A histidine on one strand of this target offered a binder two kinds of grip, a flat ring to lie against and nitrogens for hydrogen bonding. Around it lay a mixed surface of aliphatic, aromatic and acidic side chains. The target was an ATP-dependent zinc protease from Cyclobacteriaceae, or possibly one domain of it, and the binder was a nanobody of 114 residues. Structures and outcomes alike were computed, so every verdict on binding is a prediction from a modelled interface, not a measurement.

Target sequence: MKIIGRKERIHLPDWGVKNIIAKVDTGAYTSSIHCSHIAVDDGGVLHFVVLDPSHKQYKNTVQQTSTYEVKKVTSSSGQSEMRYKVKTRVVIFEEEIEAEFTLTNRSEMKYPILLGRKLLKGRFLVDVSKMYLAKKSKRTAL

Starting nanobody: QVQLVESGGGLVQVGGSLRLSCVVSGSKFLNPDMGWYRQAPGKRREMVADISVFRPPKYAGSVKGRFTISRDNAKKTSYLQMNNVKPEDTGVYYCRLLDFGDYWGQGTQVTVSS

Backbone model:
Amino acid sequence: MKIIGRKERIHLPDWGVKNIIAKVDTGAYTSSIHCSHIAVDDGGVLHFVVLDPSHKQYKNTVQQTSTYEVKKVTSSSGQSEMRYKVKTRVVIFEEEIEAEFTLTNRSEMKYPILLGRKLLKGRFLVDVSKMYLAKKSKRTAL
Amino acid sequence: QVQLVESGGGLVQVGGSLRLSCVVSGSKFLNPDMGWYRQAPGKRREMVADISVFRPPKYAGSVKGRFTISRDNAKKTSYLQMNNVKPEDTGVYYCRLLDFGDYWGQGTQVTVSS
């Protein structure tokens, strides 16, 4: 198993996102990504835009999928919100991993991408004293 | 297309309450993010509240604890409950739809009288 630091640079080629910082979050089961827009149309198609204009990798491209899961999430304060989960390819350590992401719309998020235990299990050991162990490649992103 | 129609504006006494409504038509989206904005005379339009099914509602500091945003997705309607109103709450209130386009209603006047 490879060692992953508390933060790493990744690519999300299906969404045209290159060289973005993702934070490892062992407190979360499912990975998550900040989206500026998330909505379902009357035909059941999920529409979303990953990231927001504060991120240099933002492209304002509307992604669409009919293949997603819906999960109700209730906070400790009793508030409920709907979460959509989609699959996408993640490139880290020059390896392609199919991973599931919960789409979030939170403007206060410092790190727009969190990598959860489902992605980490059986693949990585986490060293919280390190970061950026996945070498940045100028031209190797997919 | 997409149309937003605000209603419920009018005259309200200081300390009173008023409920604004915004009905959305022509949008294909079931759970659109919606917001309320206001513009006082001689001032820029400012955010009051927004609501999403993906996060808790957000409020401007000046209205937090007094105003409540809510929604009825079956009616494609957003509500702004305004309690304990103050003179600075006077202005034109606009509904905004934030889904994959930038859509505004025509506005509804709220006037807080002493």
């Amino acid at each position: 198993m490879k060692i992953i630091g508390r933060k790493e640079r990744i690519h999300l080629p299906d969404w045209g996102v290159k060289n973005i910082i993702a934070k490892v979050d062992t407190g979360a089961y499912t990975s998550s990504i900040h989206c500026s827009h998330i909505a379902v149309d009357d035909g059941g198609v999920l529409h979303f835009v990953v990231l927001d204009p504060s991120h240099k990798q933002y492209k304002n491209t509307v992604q669409q999928t009919s293949t997603y899961e819906v999960k109700k999430v209730t906070s400790s304060s009793g508030q409920s919100e709907m979460r959509y989960k989609v699959k996408t390819r993640v490139v880290i350590f020059e390896e392609e991993i199919e991973a599931e992401f919960t789409l979030t719309n939170r403007s206060e998020m410092k790190y727009p991408i969190l990598l959860g235990r489902k992605l980490l299990k059986g693949r990585f050991l986490v060293d919280v004293s390190k970061m950026y162990l996945a070498k940045k490649s100028k031209r190797t992103a997919l | 297309q997409v149309q937003l129609v605000e209603s419920g504006g009018g005259l309200v006494q200081v300390g009173g309450s008023l409920r604004l409504s915004c009905v959305v038509s022509g949008s294909k989206f079931l759970n659109p993010d919606m917001g309320w904005y206001r513009q006082a005379p001689g001032k820029r339009r400012e955010m009051v509240a927004d609501i999403s099914v993906f996060r808790p509602p957000k409020y401007a500091g000046s209205v937090k604890g007094r105003f409540t945003i809510s929604r009825d997705n079956a009616k494609k309607t957003s509500y702004l409950q305004m309690n304990n109103v103050k003179p600075e709450d006077t202005g034109v209130y606009y509904c905004r739809l934030l889904d994959f386009g930038d859509y505004w209603g025509q506005g509804t006047q709220v006037t807080v009288s002493s």

Residues are numbered sequentially along each chain, not by an antibody scheme. The histidine was the target's His37, and Phe100 in the nanobody's CDR3 rested against it and against Ala39, His47 and Val62. In CDR1, Lys28 and Leu30 made backbone hydrogen bonds to the target's Asp42 and Val40, while Phe29 lay over Ala39, Asp41 and His47. In CDR2, Val53 paired its backbone with the target's Met82, and Phe54 touched Ile38 and Asn105. This nanobody served as the initial running best.

The first design put arginine in place of Phe54 in CDR2, and predicted affinity was far lower. The phenyl ring had lain against the target's Ile38 and Asn105, whereas the mutant could not be placed on the target with confidence. A charged group was probably a poor neighbour for the hydrocarbon side chain of Ile38. Phe54 stayed.

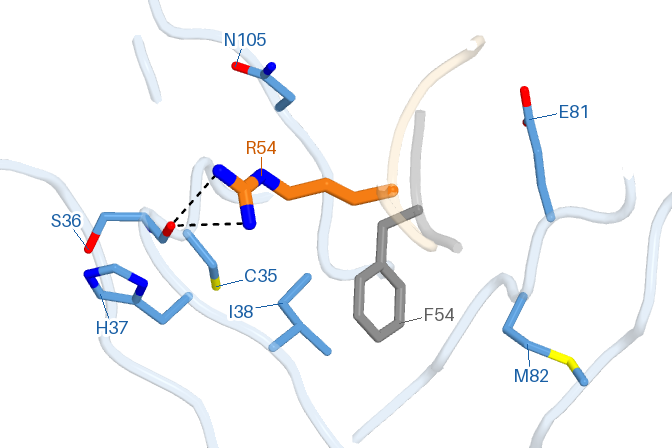
Arginine in place of Phe54 near the target's Ile38 and Asn105, with the old side chain gray, the new one orange and target residues blue, as in all the close-ups. Only one of the repeated predictions is pictured each time, with dashes for its possible hydrogen bonds; the description keeps to bonds found in a majority of the models.

Isoleucine in place of Phe100 in CDR3 gave lower predicted affinity. It still reached the target's His47 and Val62, but no longer pressed against His37 or Ala39. New backbone hydrogen bonds to His37, from this residue and the binder's Asp99, apparently did not compensate. A short, branched side chain seemed unable to cover what the ring had covered, and the mutation was dropped.

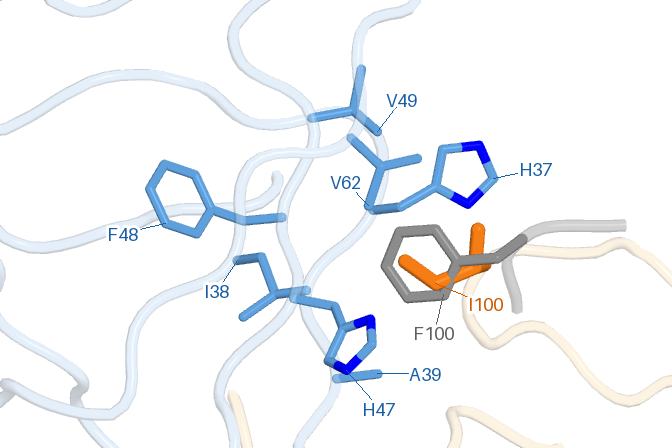
Isoleucine in place of Phe100, with the target's His37, Ala39, His47 and Val62.

With leucine in place of Phe54, predicted affinity was higher. Leucine kept the contact with the target's Ile38 and exchanged Asn105 for Cys35, Ser36, His37 and Thr104. Next door, the binder's Val53 lost its contact and backbone bond with Met82 and met Ile38 instead. The smaller hydrophobic side chain probably settled closer to the strand than the rigid ring could. This design became the running best.

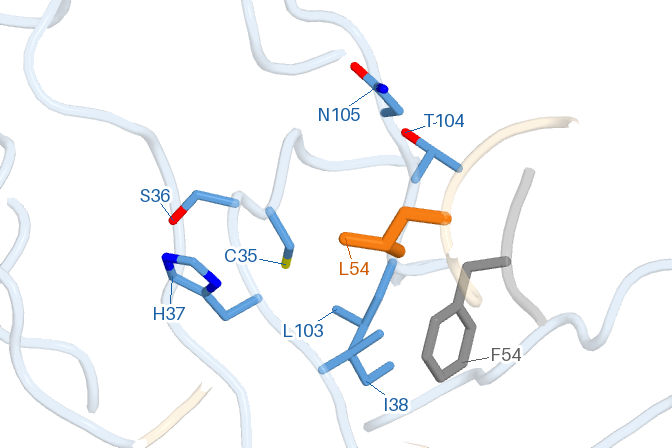
Leucine in place of Phe54, beside the target's Cys35, Ser36, His37, Ile38 and Thr104.

The next design combined arginine in place of Pro32 in CDR1 with isoleucine in place of Leu54, and its predicted affinity was much lower. Pro32 had only grazed the target's Ala39, while Leu54 had been well engaged. No reliable complex emerged. Losing proline may have loosened the loop, or isoleucine may have fitted badly, but the two effects could not be separated. Neither mutation was kept.

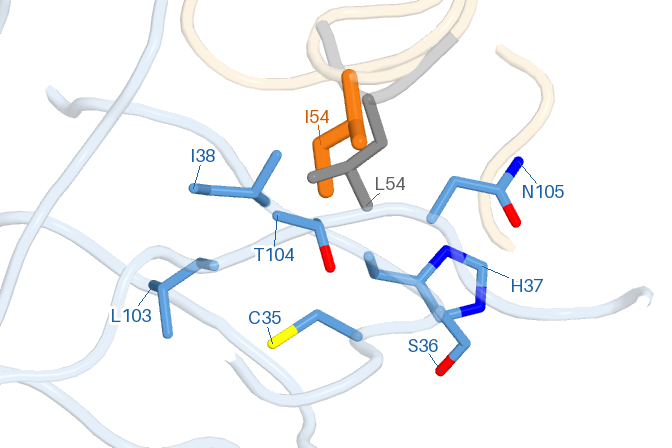
Isoleucine in place of Leu54, laid onto the earlier design's pose near the target's Cys35, Ile38 and Thr104.

Methionine in place of Leu54 lowered predicted affinity. It touched the target's Ile38, Thr104 and Asn105 but gave up Cys35, Ser36 and His37, and the binder's Val53 shifted from Ile38 back to Met82. Hydrophobicity alone was evidently not enough, and a long, flexible chain may have filled this spot less snugly than a compact one. Leucine remained.

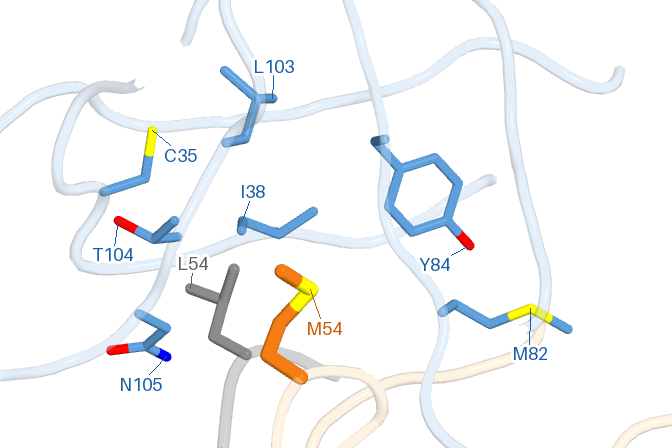
Methionine in place of Leu54, with the target's Ile38, Thr104 and Asn105.

Threonine in place of Pro56 in CDR2 left predicted affinity about the same. Proline had no lasting contact with the target, and threonine only brushed Glu81. Elsewhere, the binder's framework residue Lys76 formed a salt bridge with the target's Asp42, and Leu54 lost touch with Ser36. Position 56 appeared too peripheral to matter much, and the running best was unchanged.

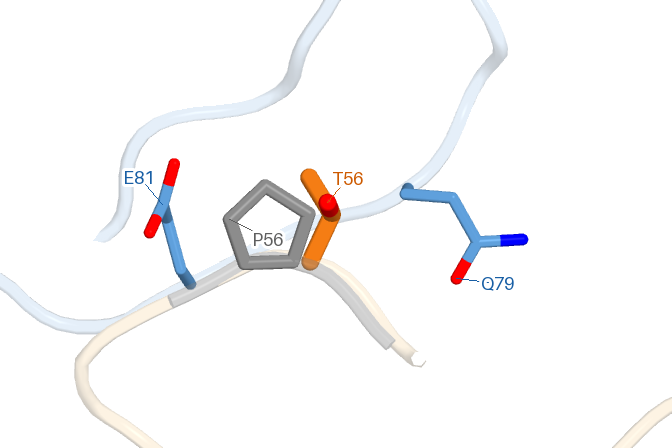
Threonine in place of Pro56, near the target's Gln79 and Glu81.

Predicted affinity was higher with tryptophan in place of Phe100. In the running best, phenylalanine had touched the target's His37, Ile38, Ala39, His47 and Val62. Tryptophan retained them all and extended to Val49, probably because its broad double ring covered more of this patch of histidines and aliphatic residues. The Lys76 salt bridge to the target's Asp42 also appeared, though it had brought no evident benefit in the previous design. Trp100 joined Leu54 in the running best.

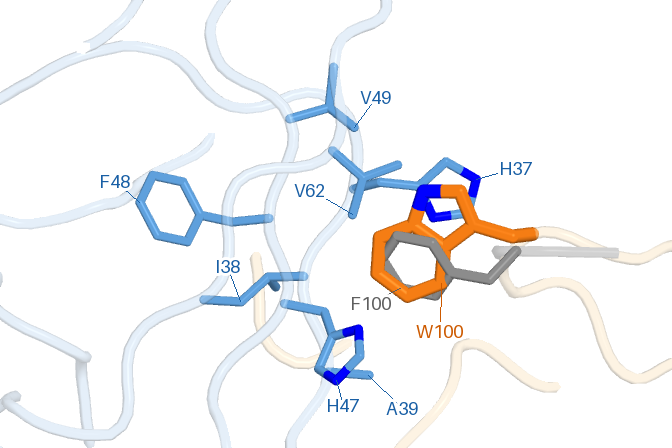
Tryptophan in place of Phe100, among the target's His37, Ile38, Ala39, His47, Val49 and Val62.

Phenylalanine in place of Leu54, together with leucine in place of Trp100, gave far lower predicted affinity. The old side chains had met the target's His37 and Ile38 from two different loops, and without them the binding position was uncertain. Phe54 had already proved less favorable than leucine, yet the starting nanobody had tolerated it, so the loss of the ring at 100 probably contributed. Both mutations were discarded.

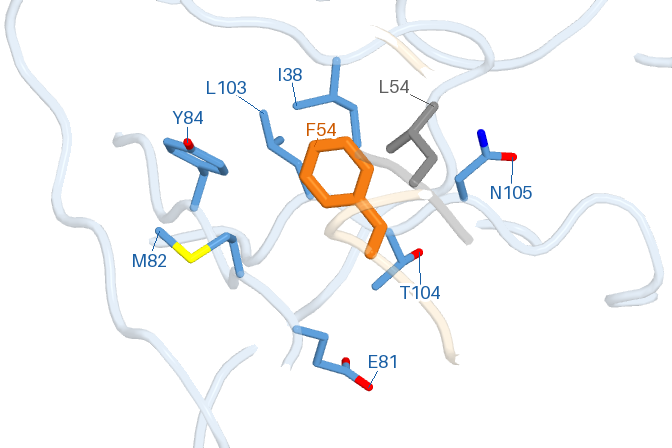
Phenylalanine in place of Leu54, with the target's Ile38, Tyr84, Thr104 and Asn105.

For tyrosine in place of Lys28 in CDR1, predicted affinity was much lower. Lysine had lain along the target's Asp41 while its backbone bonded to Asp42, and the mutant had no trustworthy arrangement on the target. Tyrosine could in principle make the same backbone bond, so the likelier problems were its bulk or the loss of positive charge beside two aspartates. Lys28 was retained.

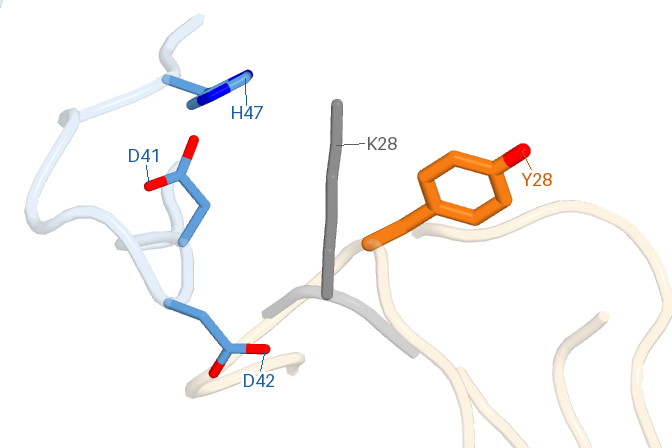
Tyrosine in place of Lys28, laid onto the earlier design's pose beside the target's Asp41, Asp42 and His47.

Histidine in place of Trp100 sharply lowered predicted affinity. Tryptophan had spanned the patch from the target's His37 to Val49 and Val62, but histidine yielded no dependable complex. Although aromatic, it is smaller and more polar than either phenylalanine or tryptophan, which suggested that the patch needed hydrophobic area as well as a flat shape. Trp100 stayed.

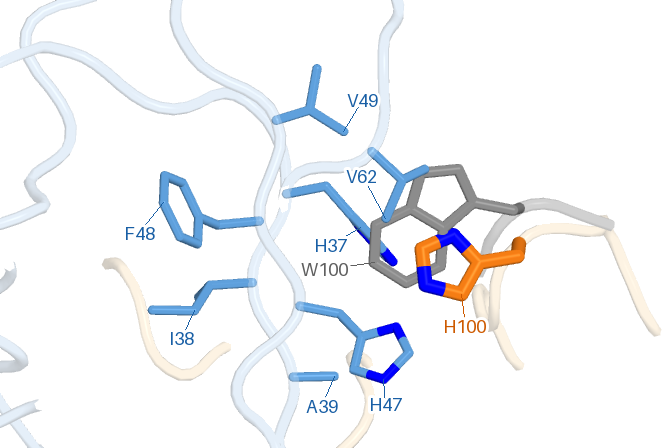
Histidine in place of Trp100, with the target's His37, His47, Val49 and Val62.

Another design carried tryptophan in place of Leu54 and isoleucine in place of Trp100. Predicted affinity was far lower, and no convincing interface replaced the old contacts around the target's His37 and Ile38. The pair put a large ring where leucine had outdone phenylalanine, and a small side chain where isoleucine had already fallen short. Either could have contributed, and neither was carried forward.

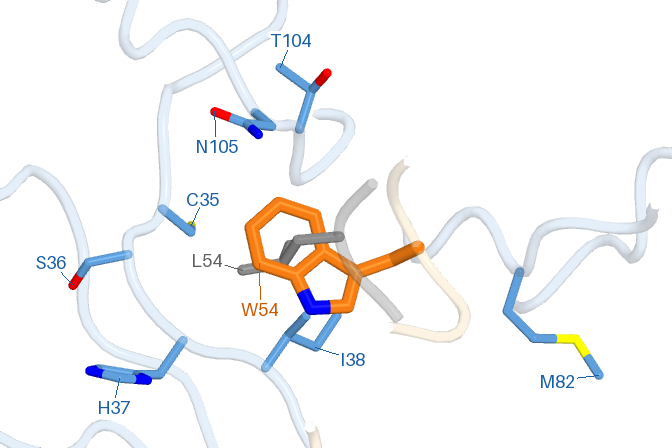
Tryptophan in place of Leu54, near the target's Cys35, His37, Ile38 and Thr104.

When the mutation was leucine in place of Asn31 in CDR1, predicted affinity was much lower. Asparagine had made hydrogen bonds to the backbone of the target's Val40 and to Tyr84. Leucine is similar in size, but its side chain can make neither bond, and the mutant's placement was unresolved. Those polar links probably helped to register the loop against the target, and Asn31 was kept.

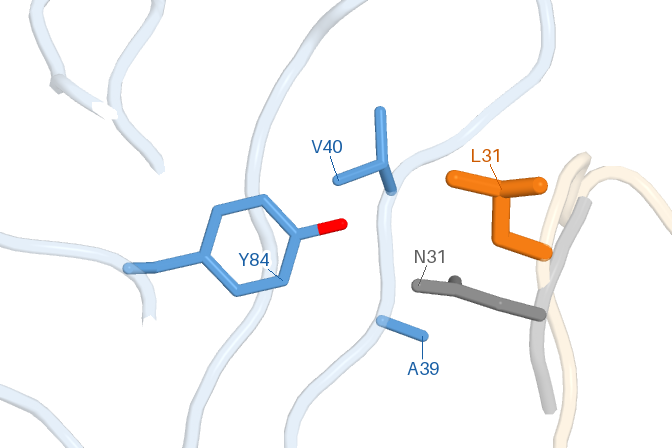
Leucine in place of Asn31, beside the target's Ala39, Val40 and Tyr84.

Arginine in place of Ser27 in CDR1 also had far lower predicted affinity. Serine had made only glancing contact with the target's Asp42, and a positive charge near that acid might have seemed attractive. Yet the mutant could not be positioned reliably, a result that the old contact did not explain. The mutation was set aside.

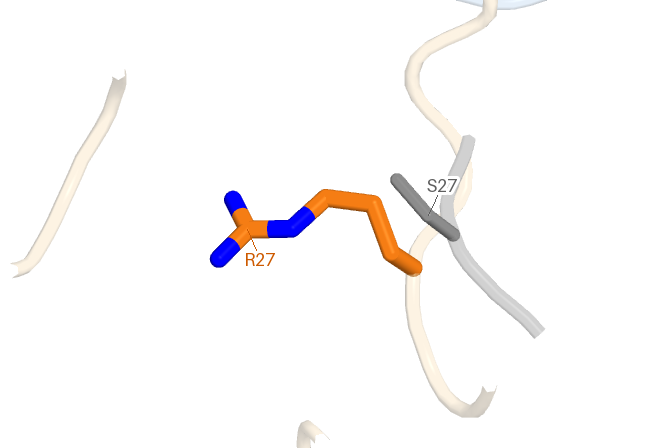
Arginine in place of Ser27, with no target residue close enough to be drawn.

With alanine in place of Ser27, predicted affinity was again much lower, and the complex was again uncertain. Since a small replacement fared as poorly as a large one, crowding could not account for both. The serine hydroxyl may have supported the shape of CDR1, though its faint contact with the target gave no evidence for this. Serine remained.

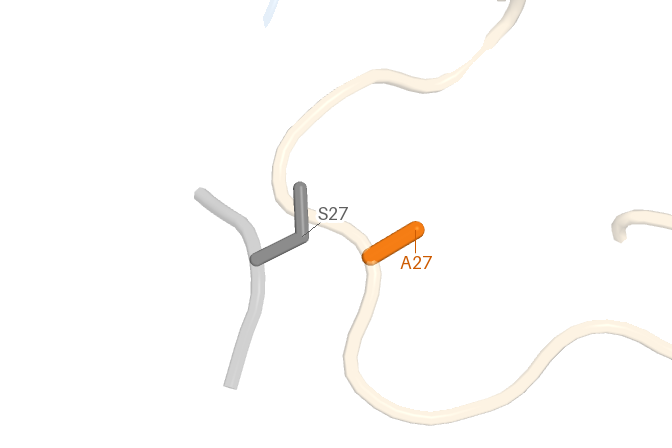
Alanine in place of Ser27, with no target residue near enough to appear.

Two CDR2 mutations came together, phenylalanine in place of Ser52 and valine in place of Leu54, and predicted affinity was higher. Neither residue at 52 made steady contact with the target. Valine kept Ile38 and Thr104, released Cys35, Ser36 and His37, and picked up Tyr84 and Asn105, while the binder's Arg55 also met Asn105. The loop may have reseated toward Tyr84, helped by the smaller valine, by an indirect effect of Phe52, or by both. Neither was tested alone, and the pair entered the running best.

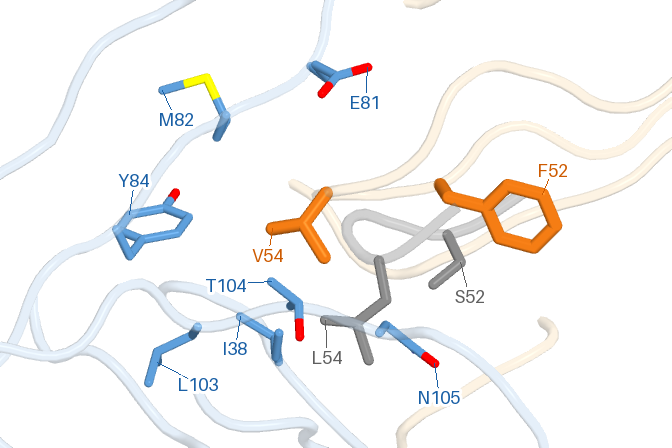
Valine in place of Leu54 and phenylalanine in place of Ser52, with the target's Ile38, Tyr84, Thr104 and Asn105.

Asparagine in place of Pro56 made no appreciable difference to predicted affinity. Proline now skimmed the target's Glu81, and asparagine formed a backbone hydrogen bond to that residue. At the rim of an interface, such a bond often merely replaces one to water, which may explain the lack of gain. Pro56 stayed.

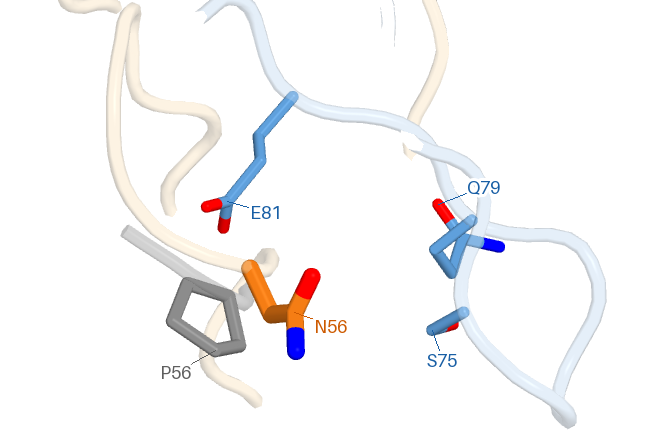
Asparagine in place of Pro56, near the target's Ser75, Gln79 and Glu81.

Leucine in place of Trp100, this time on its own, gave far lower predicted affinity. Leucine held on to the target's His37 and Val62 but lost Ile38, Ala39 and His47. In CDR1, Phe29 gained a contact with His37 and Lys28 lost its contact with Asp41. As with isoleucine, an aliphatic side chain seemed too small to span the patch, so tryptophan was retained.

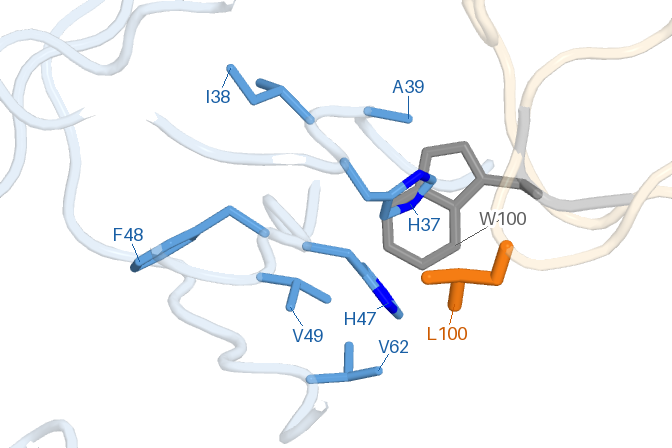
Leucine in place of Trp100, with the target's His37, Ile38, Ala39, His47 and Val62.

Isoleucine in place of Leu30 in CDR1, paired with alanine in place of Val53 in CDR2, left predicted affinity essentially level. Isoleucine traded the target's Asp41 for Val40 and still touched Asp42. Alanine gave up Ile38 and Tyr84, and the neighbouring Val54 lost Thr104. Both mutated positions kept their backbone hydrogen bonds, to Val40 and Met82 respectively. Their side chains may have been of secondary importance, although opposing effects could have cancelled. The pair was not adopted.

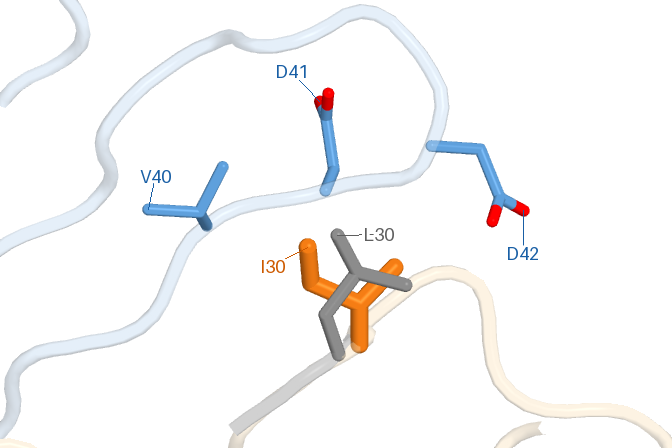
Isoleucine in place of Leu30, beside the target's Val40, Asp41 and Asp42.

The overall best design carried phenylalanine in place of Ser52, valine in place of Phe54 and tryptophan in place of Phe100. Its predicted affinity was far higher than that of the starting nanobody, and its interface was modelled with confidence.

Final nanobody: QVQLVESGGGLVQVGGSLRLSCVVSGSKFLNPDMGWYRQAPGKRREMVADIFVVRPPKYAGSVKGRFTISRDNAKKTSYLQMNNVKPEDTGVYYCRLLDWGDYWGQGTQVTVSS

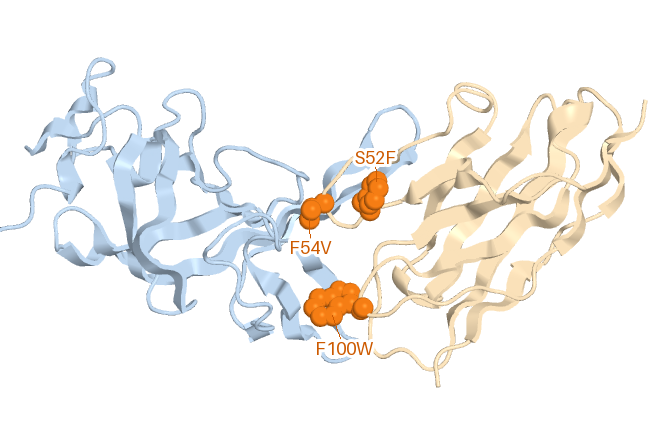
The whole final complex, with the target pale blue, the binder pale orange and the side chains that differ from the start shown as orange spheres.

The predictions favored a binder that gripped the target's strand from His37 to Asp41 with all three loops. At binder position 100 they favored a large hydrophobic ring, tryptophan above phenylalanine, covering the target's His37, Ile38, Ala39, His47 and Val62, with Asp99 hydrogen bonding to His37 alongside. At 54 they favored a compact aliphatic side chain against the target's Ile38 and Thr104, either leucine or, better still, valine accompanied by Phe52.

In CDR1 they favored the original residues: Lys28 beside the target's aspartates, Phe29 over Ala39 and His47, Asn31 bonding to Val40 and Tyr84, and Ser27 despite its slight contact. The best design also retained backbone bonds from binder positions 28, 30 and 53, while position 56 tolerated both polar replacements. The choices to avoid, by these predictions, were aliphatic or small polar side chains at 100, charged, long or bulky ones at 54, and replacements that stripped Ser27, Lys28 or Asn31 of their particular polar groups.